# A minibinder for the proteolytic domain of archaeal Lon protease

The starting design was a 76-residue minibinder that laid its third helix against the proteolytic domain of Lon protease from Methanothermobacter thermautotrophicus. All structures and binding effects here are computed, not measured, and may be mistaken.

Target sequence: GGEVGRVNGLAIIGDRSGIILPIAAEAAPAQSKEEGRIIATGKLGEIAREAVQNVSALIKKYTGTDISNYDIHIQFLQAYDGVEGDSASVSVATAVISALEEIPVDQSVALTGSLSIRGDVLPVGGVTGKIEAAAEAGIRKVLIPASNMGDVMIEKKYEDMVEIVPVETLGDVLEHALIG

Starting binder: SELRRKVDELMRELKEIAENLDSPDVEEDLRRIKEALDELAPVLDRFDGRLRIKFMIAYDKYEQAVRKVRELRARR

Modelled complex:
């Protein structure tokens, strides 16, 4: 089904183990214009805050919304020690856009990728482990950076469990992740 | 929903172009698509967020296609 503001991100914990890293975002108008705050909790909160700030122009491009007018709350729904965070920025951006526009995110989709300020989805580490973890969790479609396709070496048992979709831009991610 | 049909048509055309960047018609097709995008851009603020996002996705695909065609032409 779909849930507004909730994204199944993918991360590596420890050496090479993939995990689902659910992210929730809520957005509400700020008390005063241009005084909106980005409030992110959990061990990855600072990374999430920085990601939203870095891509605020992209968010405005897609939504028409100036995030400085909104209080945006971001929560990583599971706490894990040792989670690498540089691959969460595309997931955070997607969750925030979903919350701002009240468009559900497909919960059978998981995604990973580092997002540039221009909207390109950059390669990340651990894509094999991330895909296998998504398959084990019942995810049907995994979005990974197109530049990582050469890194995919999943075990044969996972080949029919999950569709792997290469993405190049935030637009590609939104096309596959948002319902409607 | 004439606007939704136009955006959906652009999305379909852009997907076909992305699958056949070698087509001899590709530059003319991209020019036609740019004109359609430019006609729609001034009225975007009057439509819901889902359609705005879909339009912006189409614009991204257009820009990607232009860049990829230029790269292919430079290699020949």
């Amino acid at each position: 089904g779909g849930e507004v503001g909730r994204v199944n991100g993918l991360a590596i914990i420890g050496d090479r183990s993939g995990i689902i890293l659910p992210i929730a975002a809520e957005a509400a108008p700020a008390q005063s214009k241009e005084e909106g705050r980005i409030i992110a909790t959990g061990k990855l909160g600072e990374i999430a805050r920085e990601a939203v700030q870095n891509v605020s122009a992209l968010i405005k491009k897609y939504t028409g919304t100036d995030i400085s007018n909104y209080d945006i709350h971001i929560q990583f729904l599971q706490a894990y020690d040792g989670v690498e965070g540089d691959s969460a920025s595309v997931s955070v951006a997607t969750a925030v856009i979903s919350a701002l526009e009240e468009i559900p995110v497909d919960q059978s989709v998981a995604l990973t990728g580092s997002l540039s300020i221009r909207g390109d989805v950059l390669p990340v580490g651990g894509v094999t482990g991330k895909i296998e973890a998504a398959a084990e969790a019942g995810i049907r479609k995994v979005l990974i950076p197109a530049s990582n396709m050469g890194d995919v070496m999943i075990e044969k048992k996972y080949e029919d469990m999950v569709e792997i979709v290469p993405v190049e831009t935030l637009g590609d991610v939104l096309e596959h992740a948002l319902i409607g | 929903s004439e606007l939704r049909r136009k955006v959906d048509e652009l999305m379909r055309e852009l997907k076909e172009i992305a699958e056949n960047l070698d087509s001899p018609d590709v530059e003319e097709d991209l020019r036609r698509i740019k004109e359609a995008l430019d006609e729609l851009a001034p009225v975007l603020d009057r439509f819901d967020g889902r359609l705005r996002i879909k339009f912006m996705i189409a614009y991204d695909k257009y820009e990607q296609a232009v860049r990829k065609v230029r790269e292919l032409r430079a290699r020949r």

Binder Ile53 sat among the target's Tyr62, Glu101, Leu174 and Leu178, and binder Ile57 lay against the target's Gly171, Leu174 and Glu175. Binder Arg50, Arg52 and Met56 added packing, while binder Gln64 hydrogen-bonded to target Thr169.

Salt bridges surrounded this patch. Binder Asp60 paired with target Lys61, and the binder's own Lys61 with target Asp172 and Glu175. Binder Lys68 reached target Glu168, and Lys15, from the binder's first helix, reached target Glu175.

Each candidate was made from, and compared with, the best design so far, called the reference. All edits were to the binder.

## 1. Ile53Phe/Gln64Arg

Ile53Phe/Gln64Arg scored below the starting design. The phenylalanine kept the isoleucine's partners and added the target's Thr63, Ile97 and Ile103. The arginine traded the hydrogen bond to target Thr169 for one to the backbone of target Arg118, plus a salt bridge with target Asp120. Binder Lys15 lost its salt bridge. The ring may have crowded its site, but the two edits could not be judged separately.

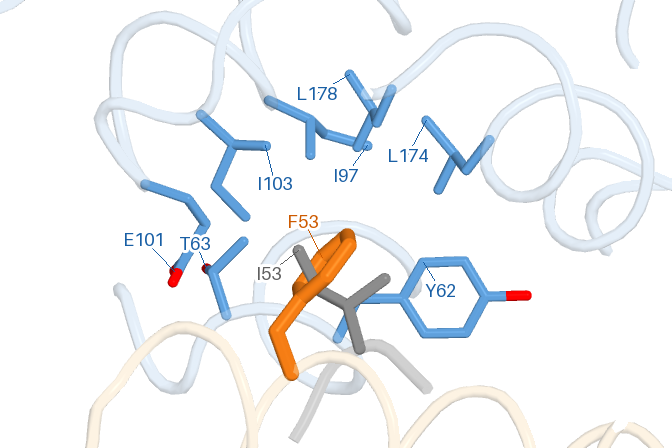
Ile53Phe among the target's Tyr62, Ile97, Ile103 and Leu174, with the old side chain gray, the new one orange and target residues blue. Dashes in these pictures mark polar contacts in a single prediction; the text follows the consensus of the predictions, so the two can differ.

## 2. Lys15Asp/Arg52Thr

The calculation disfavored Lys15Asp/Arg52Thr. Aspartate put a negative charge beside target Glu175, where lysine had formed a salt bridge. Arg52 had packed against the target's Tyr62 and Thr63, whereas the shorter threonine only grazed Tyr62. Charge repulsion and lost packing were both plausible costs.

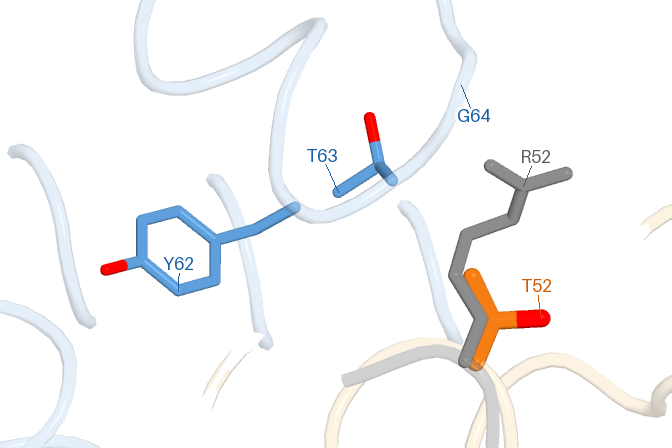
Arg52Thr beside the target's Tyr62, Thr63 and Gly64.

## 3. Arg52Ile/Ile53Phe

Arg52Ile/Ile53Phe scored far below the reference. The candidate could not be placed reliably on the target, so there were no new contacts to interpret. Removing the long, charged arginine while enlarging its neighbor may have spoiled the fit around target Tyr62 and Glu101.

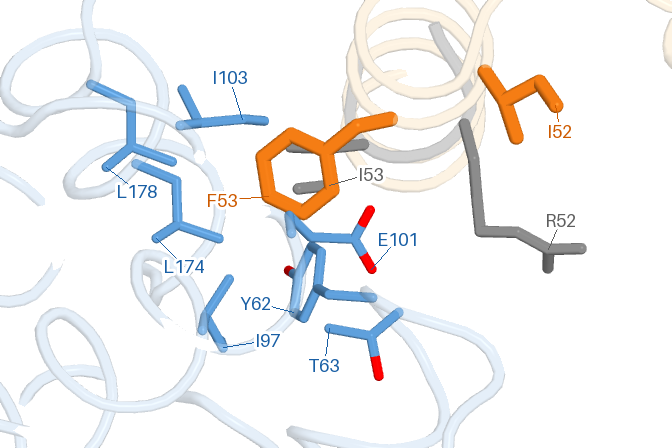
Arg52Ile and Ile53Phe with the target's Tyr62, Thr63, Glu101 and Leu174.

## 4. Ile57Phe

Ile57Phe was expected to be a weaker binder. The ring still met the target's Gly171 and Glu175 but exchanged nonpolar Leu174 for Asp172. Binder Lys15 and Lys61 lost their salt bridges to target Glu175, and binder Lys68 lost its bridge to target Glu168. The compact isoleucine probably let the helix sit close enough for those pairs to form.

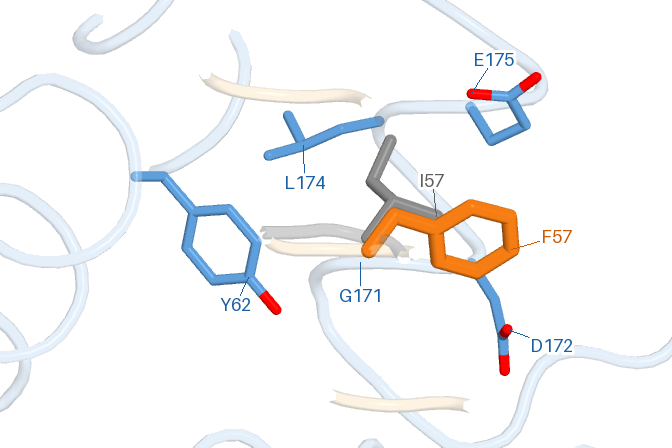
Ile57Phe against the target's Gly171, Asp172, Leu174 and Glu175.

## 5. Asp60Ile/Ala65Arg

Asp60Ile/Ala65Arg was favored by the calculation and became the reference. Asp60 had formed a salt bridge with target Lys61 and a hydrogen bond with target Tyr62. Isoleucine instead packed against the target's Tyr62, Thr169 and Gly171. Position 65 had no lasting target contact before or after.

The surrounding contacts shifted too: binder Leu44 and Met56 gained target Thr63, and binder Lys15 lost its salt bridge. Extending the nonpolar patch at position 60 was the likeliest benefit, although neither edit was tested alone.

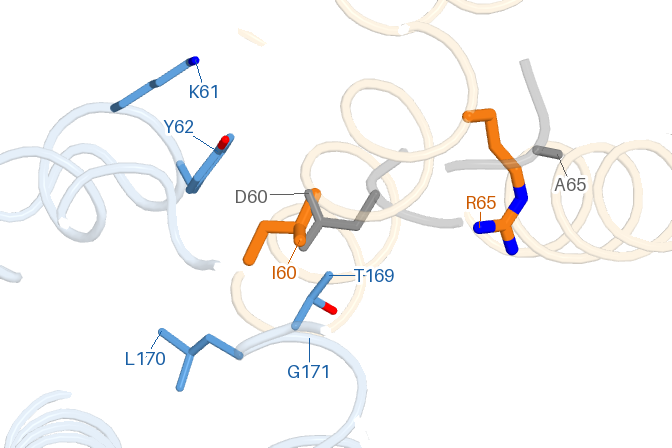
Asp60Ile and Ala65Arg, shown with the target's Lys61, Tyr62, Thr169 and Gly171.

## 6. Phe55Leu/Lys61Arg

Phe55Leu/Lys61Arg scored below the new reference. Arginine kept the lysine's salt bridges to target Asp172 and Glu175. Leucine, however, made only glancing contact with target Tyr62, against which the phenylalanine had packed, and binder Glu63 also lost its packing there. Poorer coverage of the tyrosine could explain the result, though the arginine might have contributed.

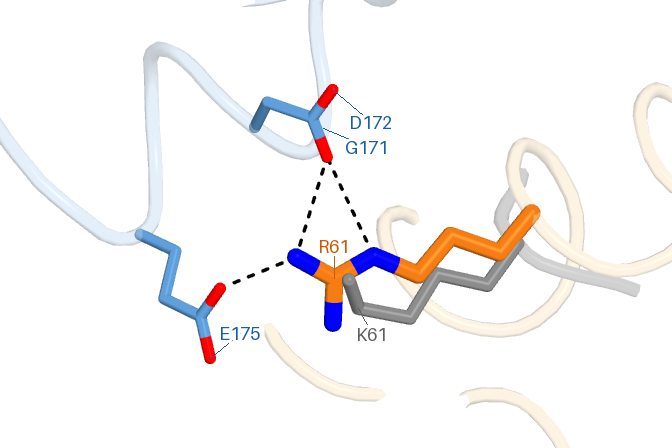
Lys61Arg near the target's Gly171, Asp172 and Glu175.

## 7. Gln64Phe

Gln64Phe scored about level with the reference and was not kept. Glutamine, which by now hydrogen-bonded to target Glu168 and packed on target Thr169, gave way to a ring resting on both. Binder Lys68 lost its salt bridge to target Glu168. The added packing seemingly just offset the polar losses.

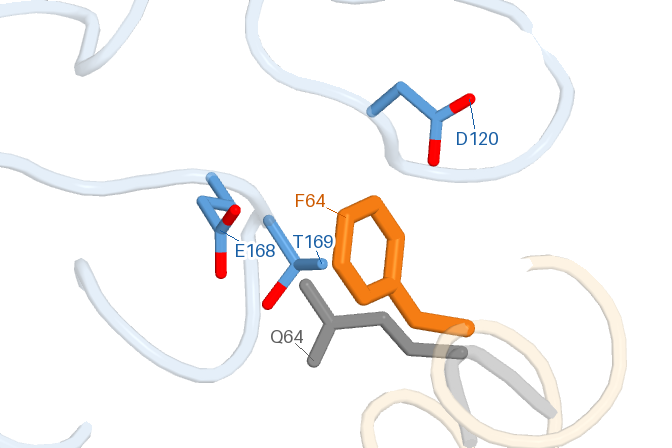
Gln64Phe beside the target's Asp120, Glu168 and Thr169.

## 8. Ile53Val

Ile53Val was expected to be a stronger binder and was carried forward. Valine, one carbon smaller, kept the contacts with target Glu101 and Ile103 and gave up target Ile97. A lost contact did not itself explain the gain. Together with the two phenylalanine candidates, however, it suggested a tight site where less bulk let the helix settle.

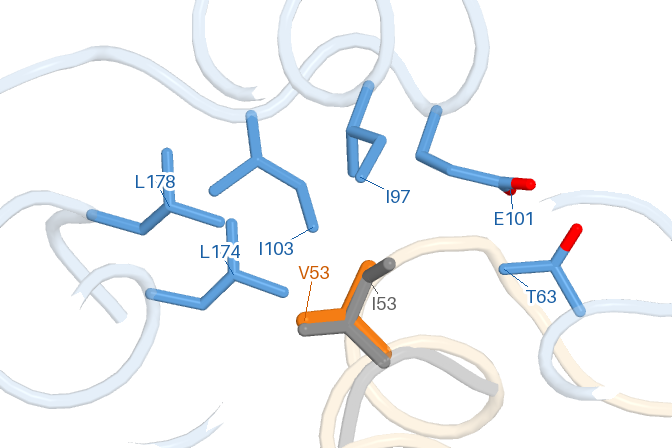
Ile53Val among the target's Ile97, Glu101, Ile103 and Leu174.

## 9. Gly49Val/Arg50Val

The calculation strongly disfavored Gly49Val/Arg50Val. Gly49 had brushed the target's Glu101 and Ile103, while Arg50 had packed against the target's Ile103 and Gly180. The binder now adopted a different pose, with Val49 on target Gly171 and Val50 on target Lys61 and Tyr62. Added bulk at the glycine, loss of the arginine's reach, or both may have dislodged the start of the helix.

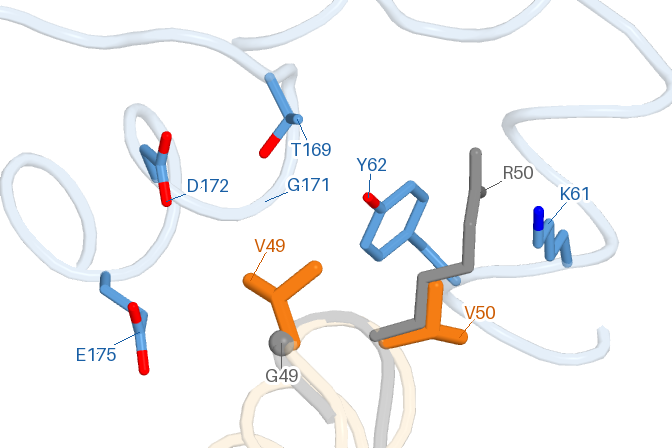
Gly49Val and Arg50Val near the target's Lys61, Tyr62 and Gly171, with the old binder overlaid on the new pose.

## 10. Lys15His/Gln64Phe

Lys15His/Gln64Phe left the calculated result essentially unchanged, and the reference stayed. Histidine hydrogen-bonded to target Glu175, where Lys15 no longer had a stable contact. Phe64 again replaced a hydrogen bond with packing on target Glu168 and Thr169, and binder Lys68 again lost its salt bridge. Neither edge of the interface seemed sensitive to these exchanges.

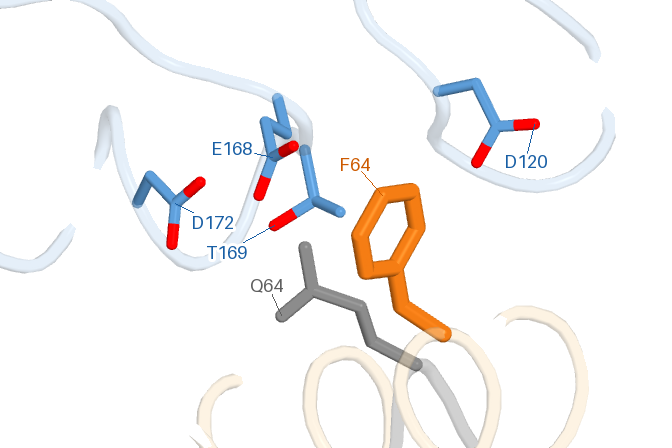
Gln64Phe with the target's Asp120, Glu168, Thr169 and Asp172.

## 11. Tyr59His/Leu72Ile

Tyr59His/Leu72Ile was expected to bind more weakly. Histidine packed against target Tyr62 as the tyrosine had, and neither residue at position 72 held a target contact. The contacts therefore left the result unexplained. A smaller, more polar ring or isoleucine's lower helix propensity could have mattered.

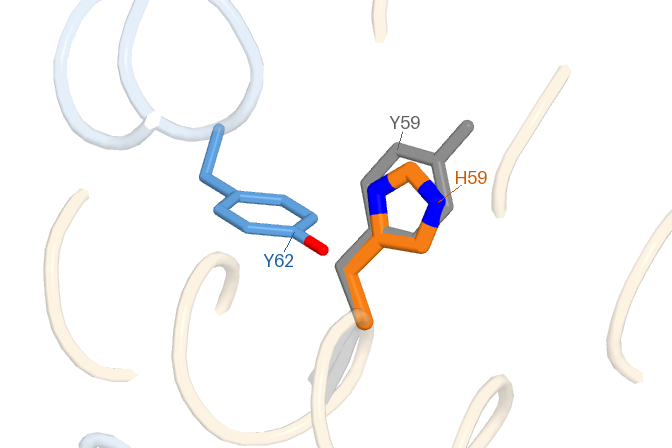
Tyr59His next to target Tyr62.

## 12. Lys15His

Lys15His alone scored about the same as the reference and was set aside. It again added a hydrogen bond to target Glu175. Such a peripheral bond probably competed with water and offered little net benefit.

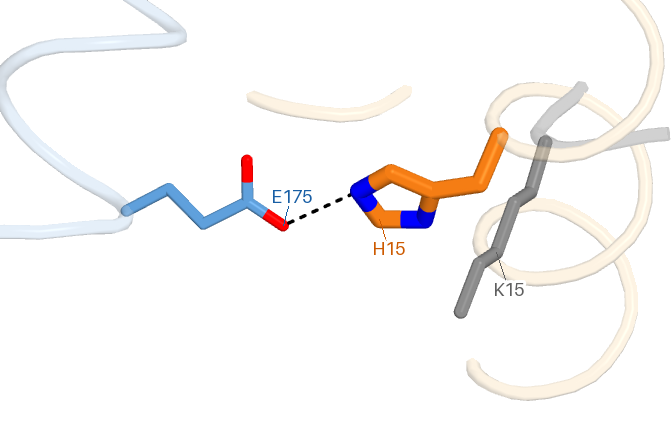
Lys15His near target Glu175.

## 13. Lys15His/Lys61Ile

Lys15His/Lys61Ile was disfavored. His15 made its usual hydrogen bond, but Ile61 lost the lysine's salt bridge to target Glu175 and only skimmed the target's Thr169, Asp172 and Glu175. Binder Met56 also shifted from target Leu174 toward target Leu58 and Ile59. Since Lys15His alone had been neutral, the lost charge at position 61 was the likely cause.

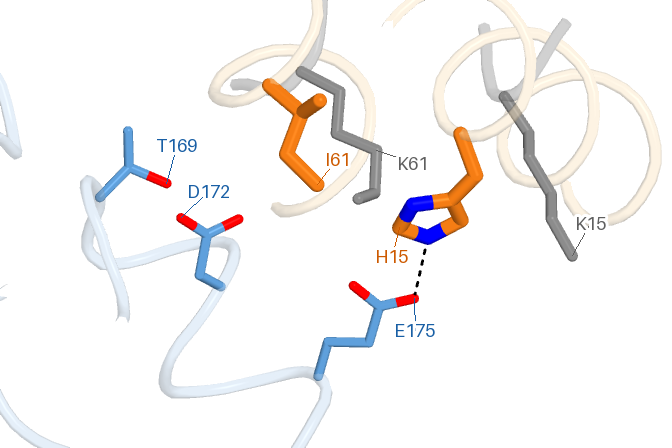
Lys15His and Lys61Ile around the target's Thr169, Asp172 and Glu175.

## 14. Arg52Glu

Arg52Glu was expected to be a much weaker binder. In the reference, Arg52 formed a salt bridge with target Glu101. With glutamate there, no dependable binding position emerged, plausibly because attraction had become repulsion. This single edit showed that position 52 mattered, in line with the earlier threonine and isoleucine candidates.

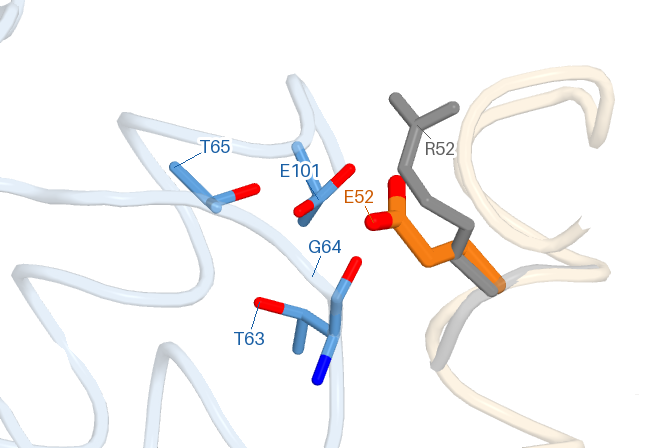
Arg52Glu near the target's Thr63 and Glu101, with the variant overlaid on the earlier design's pose.

## 15. Phe55Tyr/Glu63Asp

Phe55Tyr/Glu63Asp scored above the reference and replaced it. In this comparison, both rings at position 55 touched target Tyr62 only lightly. Aspartate preserved the glutamate's salt bridge to target Lys61, along with its hydrogen bond and packing with target Tyr62. These unchanged contacts did not account for the gain. The shorter acid may have lost less flexibility on binding, but neither edit was isolated.

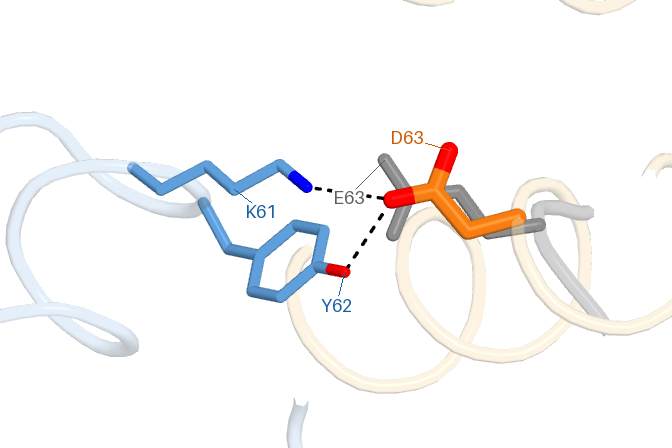
Glu63Asp beside the target's Lys61 and Tyr62.

## 16. Lys61Ile

Lys61Ile was disfavored by the calculation. The lysine had bridged target Asp172 and Glu175, whereas isoleucine made only faint contact with target Thr169 and Asp172. With no accompanying edit, this supported the inference that the acidic patch needed a long, positively charged partner.

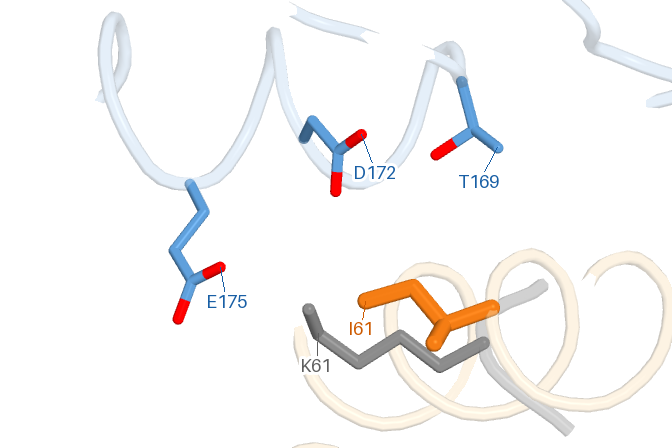
Lys61Ile facing the target's Thr169, Asp172 and Glu175.

## 17. Lys15His/Lys61Ile

Lys15His/Lys61Ile, now made on the updated reference, scored below it. Histidine hydrogen-bonded to target Glu175, while isoleucine gave up the salt bridges to target Asp172 and Glu175. One neutral hydrogen bond apparently could not replace two charge pairs.

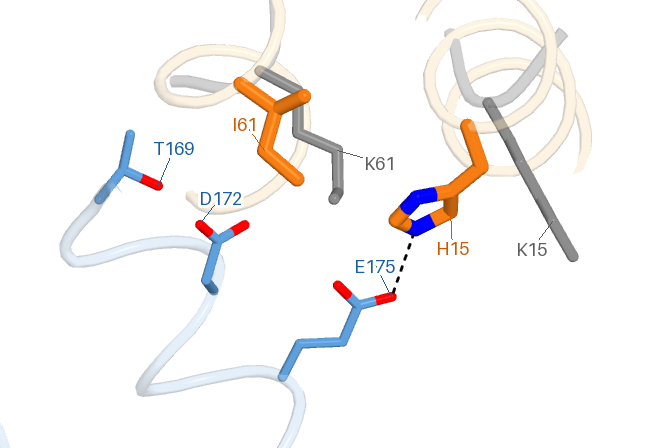
Lys15His and Lys61Ile with the target's Thr169, Asp172 and Glu175.

## The final design

Candidate 15 was the best overall. It carried Ile53Val/Phe55Tyr/Asp60Ile/Glu63Asp/Ala65Arg, had a confidently predicted interface, and was expected to be a far stronger binder than the starting design.

Final binder: SELRRKVDELMRELKEIAENLDSPDVEEDLRRIKEALDELAPVLDRFDGRLRVKYMIAYIKYDQRVRKVRELRARR

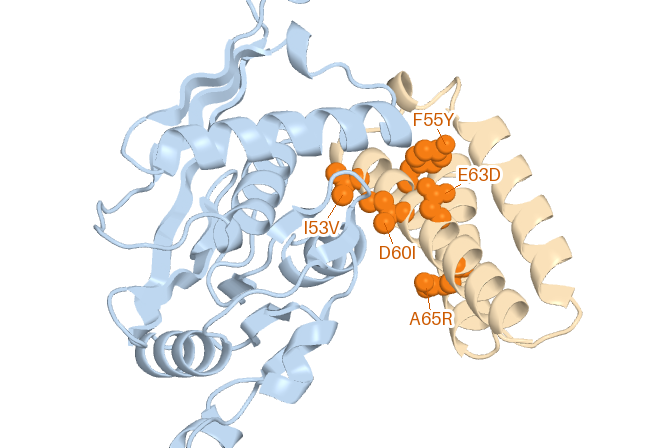
The final complex, with the target pale blue, the binder pale orange and side chains that differ from the start as orange spheres.

## What this target wants

The predictions favored a helix with a compact nonpolar face. Binder Val53 lay against target Glu101 and Ile103, while binder Ile57 and Ile60 covered the surface around target Gly171. Binder Met56, Tyr59 and Ile60 packed around target Tyr62. Phenylalanine was disfavored at position 57, as were both candidates carrying it at 53.

Around that face, they favored complementary charges: binder Arg52 for target Glu101, binder Lys61 for target Asp172 and Glu175, and binder Asp63 for target Lys61. Binder Arg67 and Lys68 added salt bridges to target Asp120 and Glu168. Histidine at binder position 15 and phenylalanine at 64 made little difference.

On these predictions, the main things to avoid are an acid at binder position 52, loss of the positive charge at 61, aromatic bulk at 53 or 57, and replacing Gly49 and Arg50 together with valines.